Nanobody design against a Vibrio cytochrome c domain-containing protein

The target is a cytochrome c domain-containing protein from Vibrio, and the sequence used here may be just one domain of it. The site combines a helical stretch with neighbouring loops, and the binder is a nanobody of 112 residues. All structures and outcomes here come from computation, and no affinity has been measured.

Target sequence: MNKITPILILATSLAYASISHATPLDSAKQNYQSLCSSCHGKLGHGDGIAANGLKETPSNIYQELNSWFETEAELIDVVLNGNEEMPAWGSVLDQQQVKEIFAYIEHINQDK

Starting nanobody: EVQLVESGGGLVQAGGSLRLSCVASGITISDAVLAWYRQPPGNERDWVATIYQGAAAYADSVKGRFTVSRDNAKNTLYLQMNSLEPEDTATYYCWDIQRNIWGQGTLVTVSS

Structure prediction before any mutation:
Amino acid sequence: MNKITPILILATSLAYASISHATPLDSAKQNYQSLCSSCHGKLGHGDGIAANGLKETPSNIYQELNSWFETEAELIDVVLNGNEEMPAWGSVLDQQQVKEIFAYIEHINQDK
Amino acid sequence: EVQLVESGGGLVQAGGSLRLSCVASGITISDAVLAWYRQPPGNERDWVATIYQGAAAYADSVKGRFTVSRDNAKNTLYLQMNSLEPEDTATYYCWDIQRNIWGQGTLVTVSS
Repeated sequence: MNKITPILILATSLAYASISHATPLDSAKQNYQSLCSSCHGKLGHGDGIAANGLKETPSNIYQELNSWFETEAELIDVVLNGNEEMPAWGSVLDQQQVKEIFAYIEHINQDK
Repeated sequence: EVQLVESGGGLVQAGGSLRLSCVASGITISDAVLAWYRQPPGNERDWVATIYQGAAAYADSVKGRFTVSRDNAKNTLYLQMNSLEPEDTATYYCWDIQRNIWGQGTLVTVSS
């Protein structure tokens, strides 16, 4: 007669939801490339192919993000509300999406 | 090749309306970032409106009077201009921002 030890194993089934790792950087990359890069360039340096057709040179976003006298909030407001020749993007992007675009620009200017 | 061709400009009295068309060829406009710009006589080109997917944005000077739209079946971008003012006198251009392709422009003259 085999003795069965009553081990009460409370098996809480942790359902592993396969969380897609569609990171904010993936969405930010697509938004940057679709909306910004023709003017601001592949790396956010203001040297895009469309820059020569504008009356003022597009800003170097990467340099502004790393400026100690520019705030991120001020830069976000410029993107959402536009500035002269730059279209307002606030109907397409929210503040969080703009922050993610800025993180993408920082990312692509860093070697990995 | 990719081309944008504007039409629908002309002479109109203040308070009147015009609809501009921009017919695209060589691209499908359904997923493009498209804009209207205008160049008043003797001045630099200014942003008017942008459309991307289901969202549109407008310069403050035209908000409430102008409407941008597109007809994907006709591969055509529209600018409906209502309550026209003499200050709206300009050559109007459509622009594919991602591809940096401009149309030739269509002249709108608003007489007082």

Numbering runs sequentially along each chain and follows no antibody scheme. The helical part of the site lies between target Gln30 and Cys39, while the loops supply Ile49, Ala50, Lys55 and much of the stretch from Glu84 to Val92. At the start, the nanobody's CDR1 and CDR2 lie against target Leu35, Trp89, Ser91 and Val92, its CDR3 meets Ser34, Ser38, Ile49 and Ala50, and its framework reaches Lys55, Glu85, Pro87 and Ala88. Every replacement is made in the nanobody and compared with the best design so far.

The first step is Thr50 to Val in CDR2, where the threonine packs against target Trp89. Computed binding goes up. Valine keeps that contact and adds target Pro87, while the binder's Ala55 picks up Val92. Swapping a hydroxyl for a methyl at nearly the same size probably suits the nonpolar rings of proline and tryptophan. Val50 is carried forward.

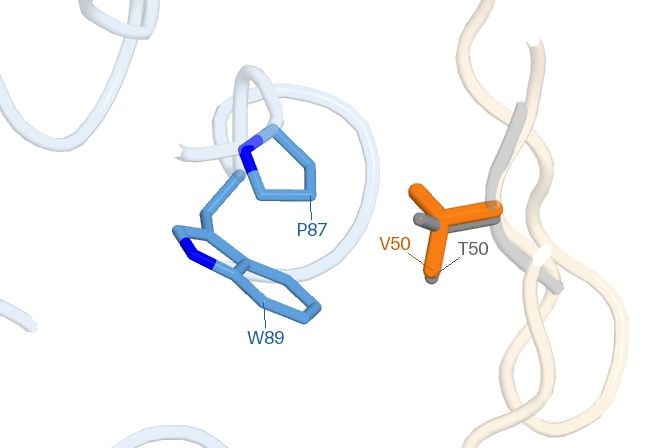
Thr50 to Val beside target Pro87 and Trp89, with the old side chain in gray, the new one in orange and target residues in blue. Dashes in these pictures mark polar contacts in a single prediction; only those that persist from model to model count as bonds in the text.

Next comes Gln98 to Gly in CDR3, removing a side chain that rests on target Ser34. Predicted binding is about the same. Glycine only grazes target Ser38, which suggests that the glutamine's contact contributes little. Gln98 stays.

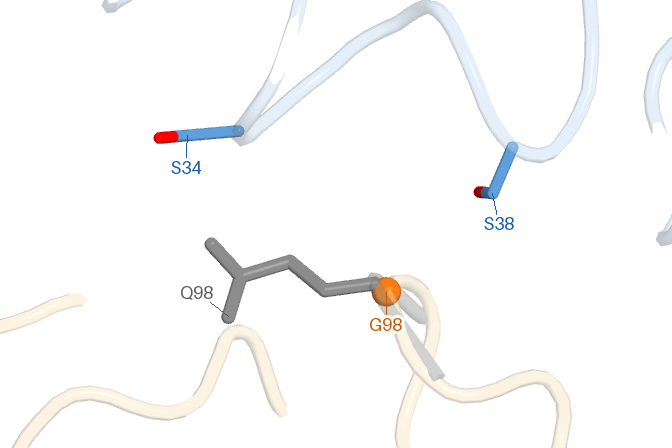
Gln98 to Gly, with target Ser34 and Ser38.

Tyr52 to Ile changes a CDR2 residue that lies against target Leu35 and Val92. The predicted effect is negative. Isoleucine touches both, but elsewhere the binder's Val33 loses Leu35, Ala55 loses Val92, and Asn100 loses its hydrogen bond to the backbone of target Ile49. A shorter, branched side chain may seat the nanobody differently than the flat ring does.

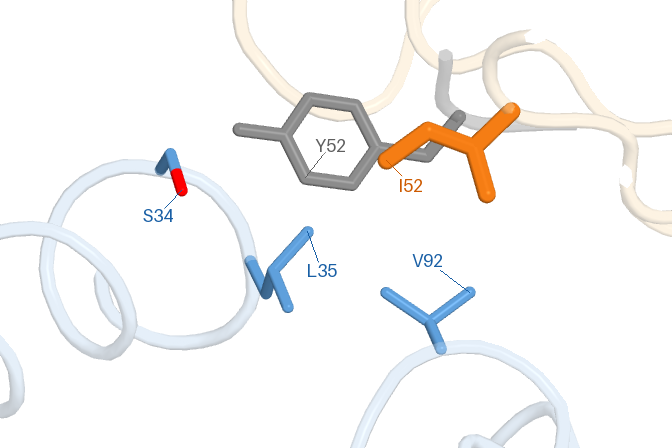
Tyr52 to Ile, with target Ser34, Leu35 and Val92.

Tyr52 to Lys puts a flexible, charged chain in place of the ring on target Leu35 and Val92. This variant is predicted to bind worse. It yields no reliable pose, so its contacts cannot be read, though a charge is plausibly a poor match for these nonpolar neighbours. Tyr52 remains.

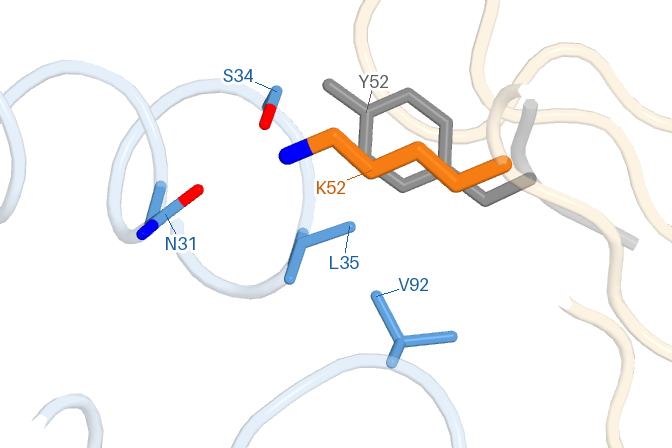
Tyr52 to Lys, with target Asn31, Ser34, Leu35 and Val92.

In CDR1, Val33 to Ala trims a side chain that packs against target Leu35 and Trp89. Computed binding goes up by a large margin. Alanine touches target Ser34 instead, and the surroundings rearrange. The binder's Tyr52 gains a hydrogen bond to target Asn31 and packing on Ser34, and its Ile97 reaches Leu35. Hydrogen bonds from binder Ala56 to target Ser91 and from binder Asn100 to target Ile49 are lost. The likely explanation is that the smaller residue lets its neighbours settle against the helix, which outweighs those losses. Ala33 is kept.

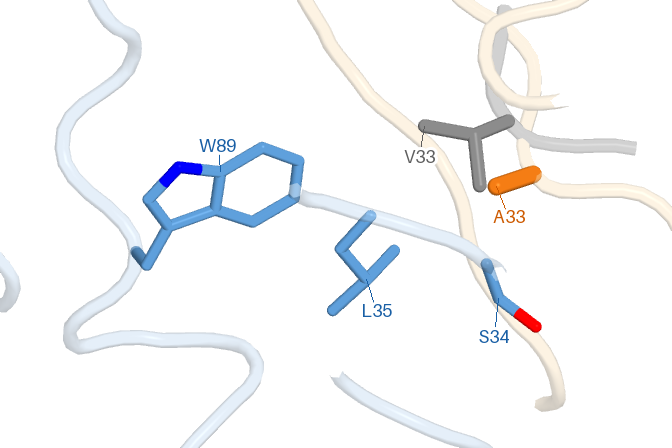
Val33 to Ala, with target Ser34, Leu35 and Trp89.

The following step is Ala55 to Lys in CDR2, where the alanine touches target Val92. The replacement is computed to be favorable. Lysine also lies against Val92 and forms no salt bridge. Its long hydrocarbon stem may cover the valine better, but the contacts do not establish a reason. The best design so far now carries Val50, Ala33 and Lys55.

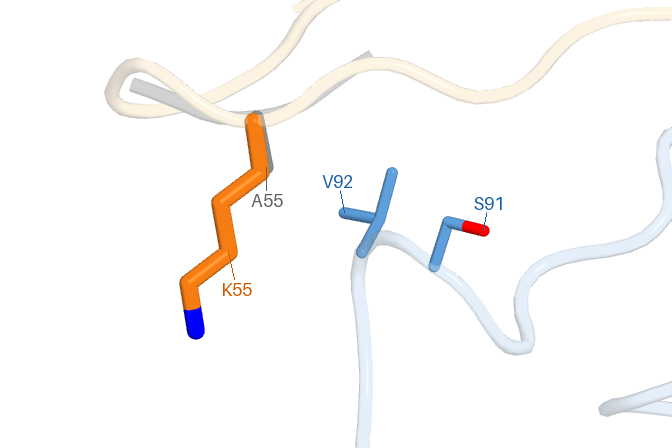
Ala55 to Lys, with target Ser91 and Val92.

Val50 to Leu enlarges the binder residue that sits on target Pro87 and Trp89. Computed binding goes down. Leucine has the same partners, so the contacts alone do not account for the drop. Taken with the threonine result, it suggests a space that suits a side chain both nonpolar and compact. Val50 stays.

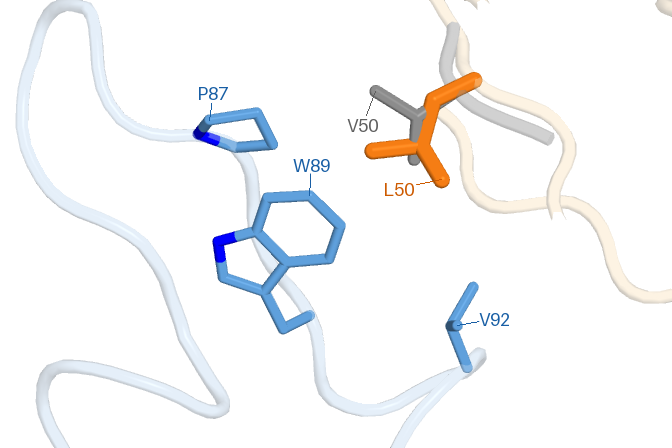
Val50 to Leu, with target Pro87, Trp89 and Val92.

Tyr52 to Lys is then tried in the current design, where the tyrosine hydrogen bonds to target Asn31 and packs against Ser34, Leu35 and Val92. The predicted effect is strongly negative. Again the pose is too uncertain to interpret. The loss is larger than before, perhaps because the tyrosine now does more at the interface.

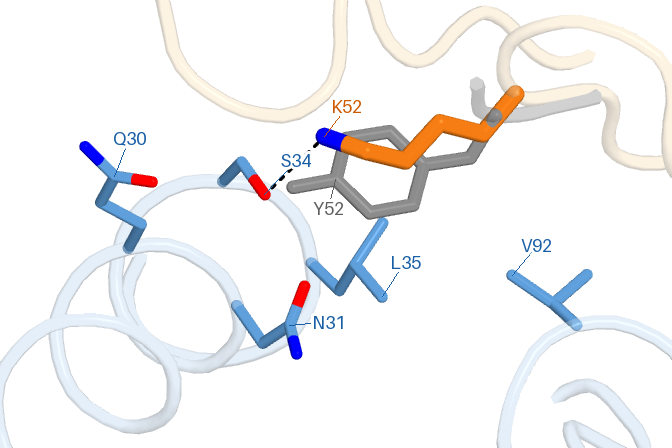
Tyr52 to Lys, with target Gln30, Asn31, Ser34, Leu35 and Val92.

Ala56 to Leu alters a CDR2 residue that only brushes target Ser91 and Val92. Computed binding is essentially unchanged. Leucine is just as loosely in touch with them, so its extra bulk probably points away from the target. Ala56 is retained.

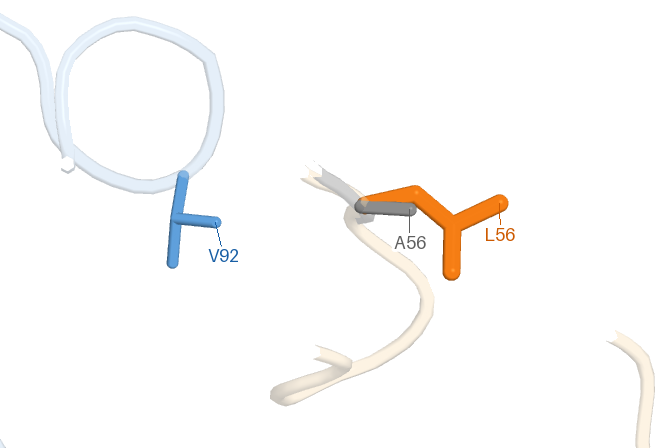
Ala56 to Leu, with target Val92.

In CDR3, Ile97 to Phe changes a residue whose side chain packs against target Leu35 and whose backbone hydrogen bonds to Ser38. The design is predicted to bind worse. The backbone bond survives, but the ring leaves Leu35 for target Pro87 and Trp89. The binder's Val50 already covers those, so the new packing may be a poor trade for a hold on the helix. Ile97 stays.

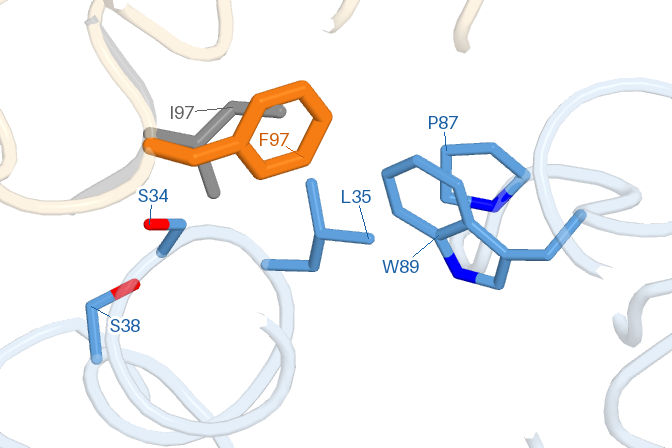
Ile97 to Phe, with target Ser34, Leu35, Ser38, Pro87 and Trp89.

Ala57 to Leu enlarges a CDR2 residue in faint contact with target Ala88, Ser91 and Val92. Computed binding goes down sharply. Leucine packs against target Trp89 and Val92, which looks like a good hydrophobic match. It may instead wedge against that loop and disturb the wider fit, although the contacts do not show this. Ala57 remains.

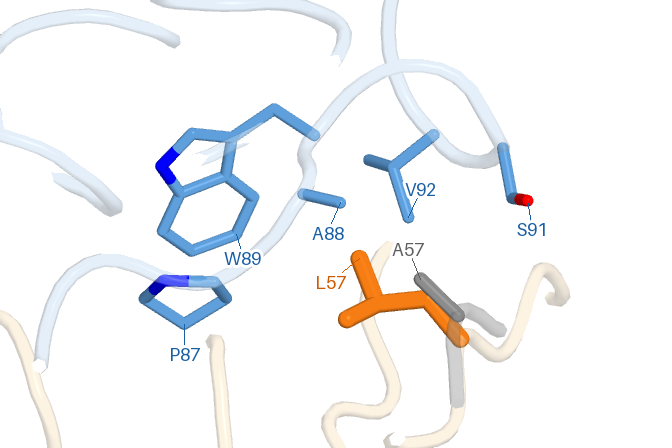
Ala57 to Leu, with target Pro87, Ala88, Trp89, Ser91 and Val92.

With Tyr52 to Gln, an amide replaces the ring that spans target Asn31, Ser34, Leu35 and Val92. This is computed to be highly unfavorable. Glutamine keeps only Leu35. It could hydrogen bond in principle, but it makes no bond to Asn31 and probably lacks the breadth to bridge helix and loop.

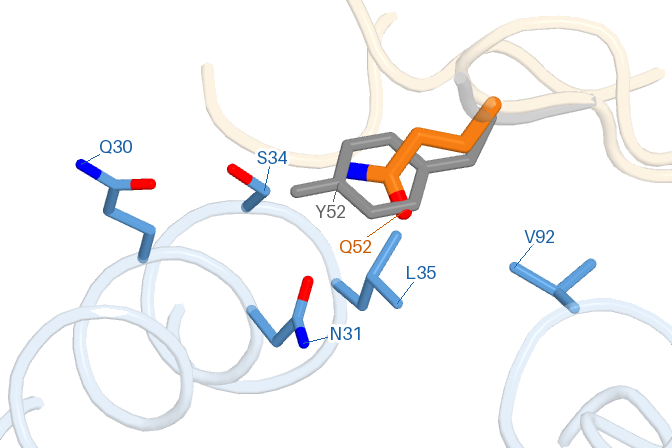
Tyr52 to Gln, with target Gln30, Asn31, Ser34, Leu35 and Val92.

Tyr52 to Asn tries a shorter amide in place of the tyrosine's bond to target Asn31 and its packing on Ser34, Leu35 and Val92. The variant is predicted to bind far worse. Asparagine too is left with Leu35 alone, which suggests that a polar group cannot stand in for the ring's reach and surface. Neither amide is adopted.

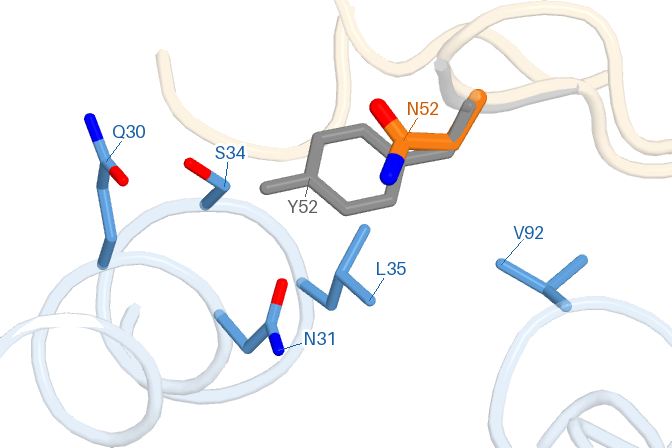
Tyr52 to Asn, with target Gln30, Asn31, Ser34, Leu35 and Val92.

Ala56 to Asn brings a polar side chain to the binder position that skims target Ser91 and Val92. The predicted effect is neutral. Asparagine stays at the fringe of both and finds no hydrogen bond partner on the target, so the alanine stays.

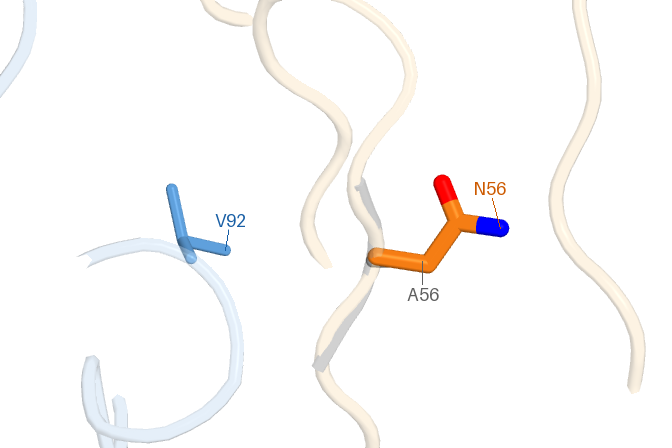
Ala56 to Asn, with target Val92.

Ala56 to Ser adds just a hydroxyl to the same lightly held spot by target Ser91 and Val92. Computed binding again holds about level, and serine's contacts are equally marginal. With leucine, asparagine and serine all behaving like alanine, this side chain appears to lie outside the working interface. Ala56 is left in place.

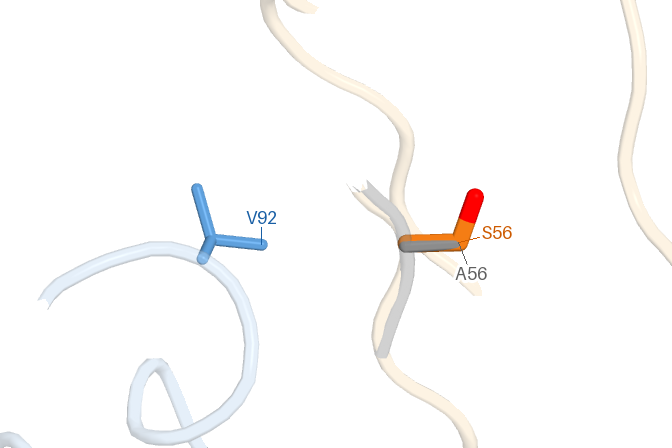
Ala56 to Ser, with target Val92.

Ala33 to Val restores the starting CDR1 residue where alanine now touches target Ser34. The predicted effect is large and negative. Valine packs against Ser34 and Leu35, and the binder's Trp95 gains target Ala50. However, binder Tyr52 loses Asn31 and Ser34, and binder Ile97 loses Leu35, the very contacts that arrived with alanine. This supports the idea that valine gets in its neighbours' way. Ala33 stays.

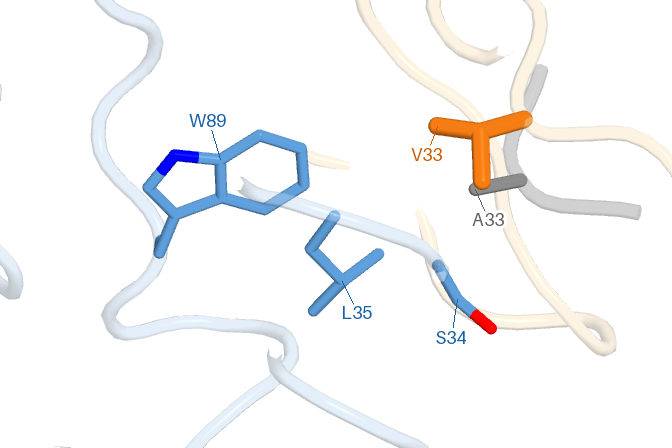
Ala33 to Val, with target Ser34, Leu35 and Trp89.

Tyr52 to His offers a smaller ring in place of the one bonded to target Asn31 and packed on Ser34, Leu35 and Val92. Computed binding goes down. Histidine holds Leu35 and Val92 but misses Asn31 and Ser34. The drop is milder than with the amides, consistent with a ring that still bridges the nonpolar pair but cannot reach as far along the helix. Tyr52 is kept.

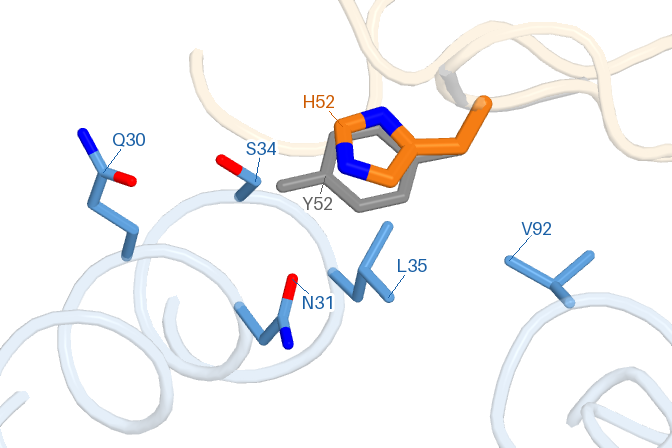
Tyr52 to His, with target Gln30, Asn31, Ser34, Leu35 and Val92.

The best design overall combines Thr50 to Val, Val33 to Ala and Ala55 to Lys. It is predicted to bind far better than the starting nanobody, and its interface is modelled with confidence.

Final nanobody: EVQLVESGGGLVQAGGSLRLSCVASGITISDAALAWYRQPPGNERDWVAVIYQGKAAYADSVKGRFTVSRDNAKNTLYLQMNSLEPEDTATYYCWDIQRNIWGQGTLVTVSS

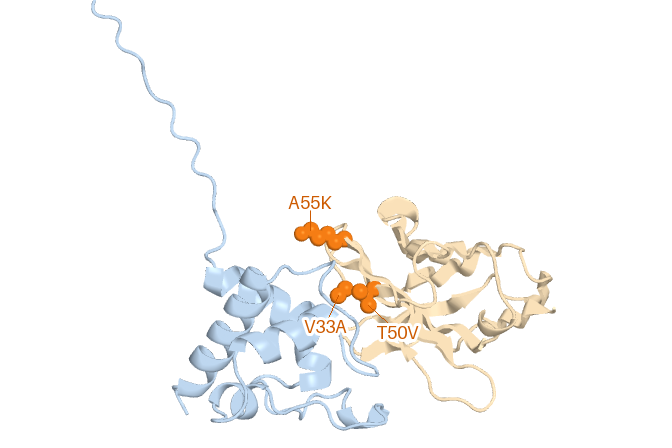
The whole final complex, with the target in pale blue, the binder in pale orange and the side chains that differ from the start as orange spheres.

The predictions favor a binder that fits closely across the target's helix at Asn31, Ser34 and Leu35 and its loop at Pro87, Trp89 and Val92. On the nanobody, they favor tyrosine at 52 to link those surfaces, a small alanine at 33 that seems to leave it room, a compact nonpolar valine at 50, and isoleucine at 97 against target Leu35. Lysine is preferred to alanine at binder position 55, for reasons that remain unclear. The modelled interface also has binder Tyr37 bonded to the backbone of target Glu85, binder Glu44 in a salt bridge with target Lys55, binder Trp47 on Pro87 and Ala88, binder Trp95 on Cys39, and binder Asn100 on Ile49 and Ala50, though none of these positions is varied here.

Binder position 56 tolerates every replacement tried, and 98 tolerates glycine. The predictions argue against exchanging Tyr52 for smaller, aliphatic or charged residues, and against added bulk in the form of valine at 33, leucine at 50 or 57, or phenylalanine at 97. On this target, a new hydrophobic contact is no guarantee of better computed binding, and a replacement is best judged by what happens to its neighbours' contacts as well as its own.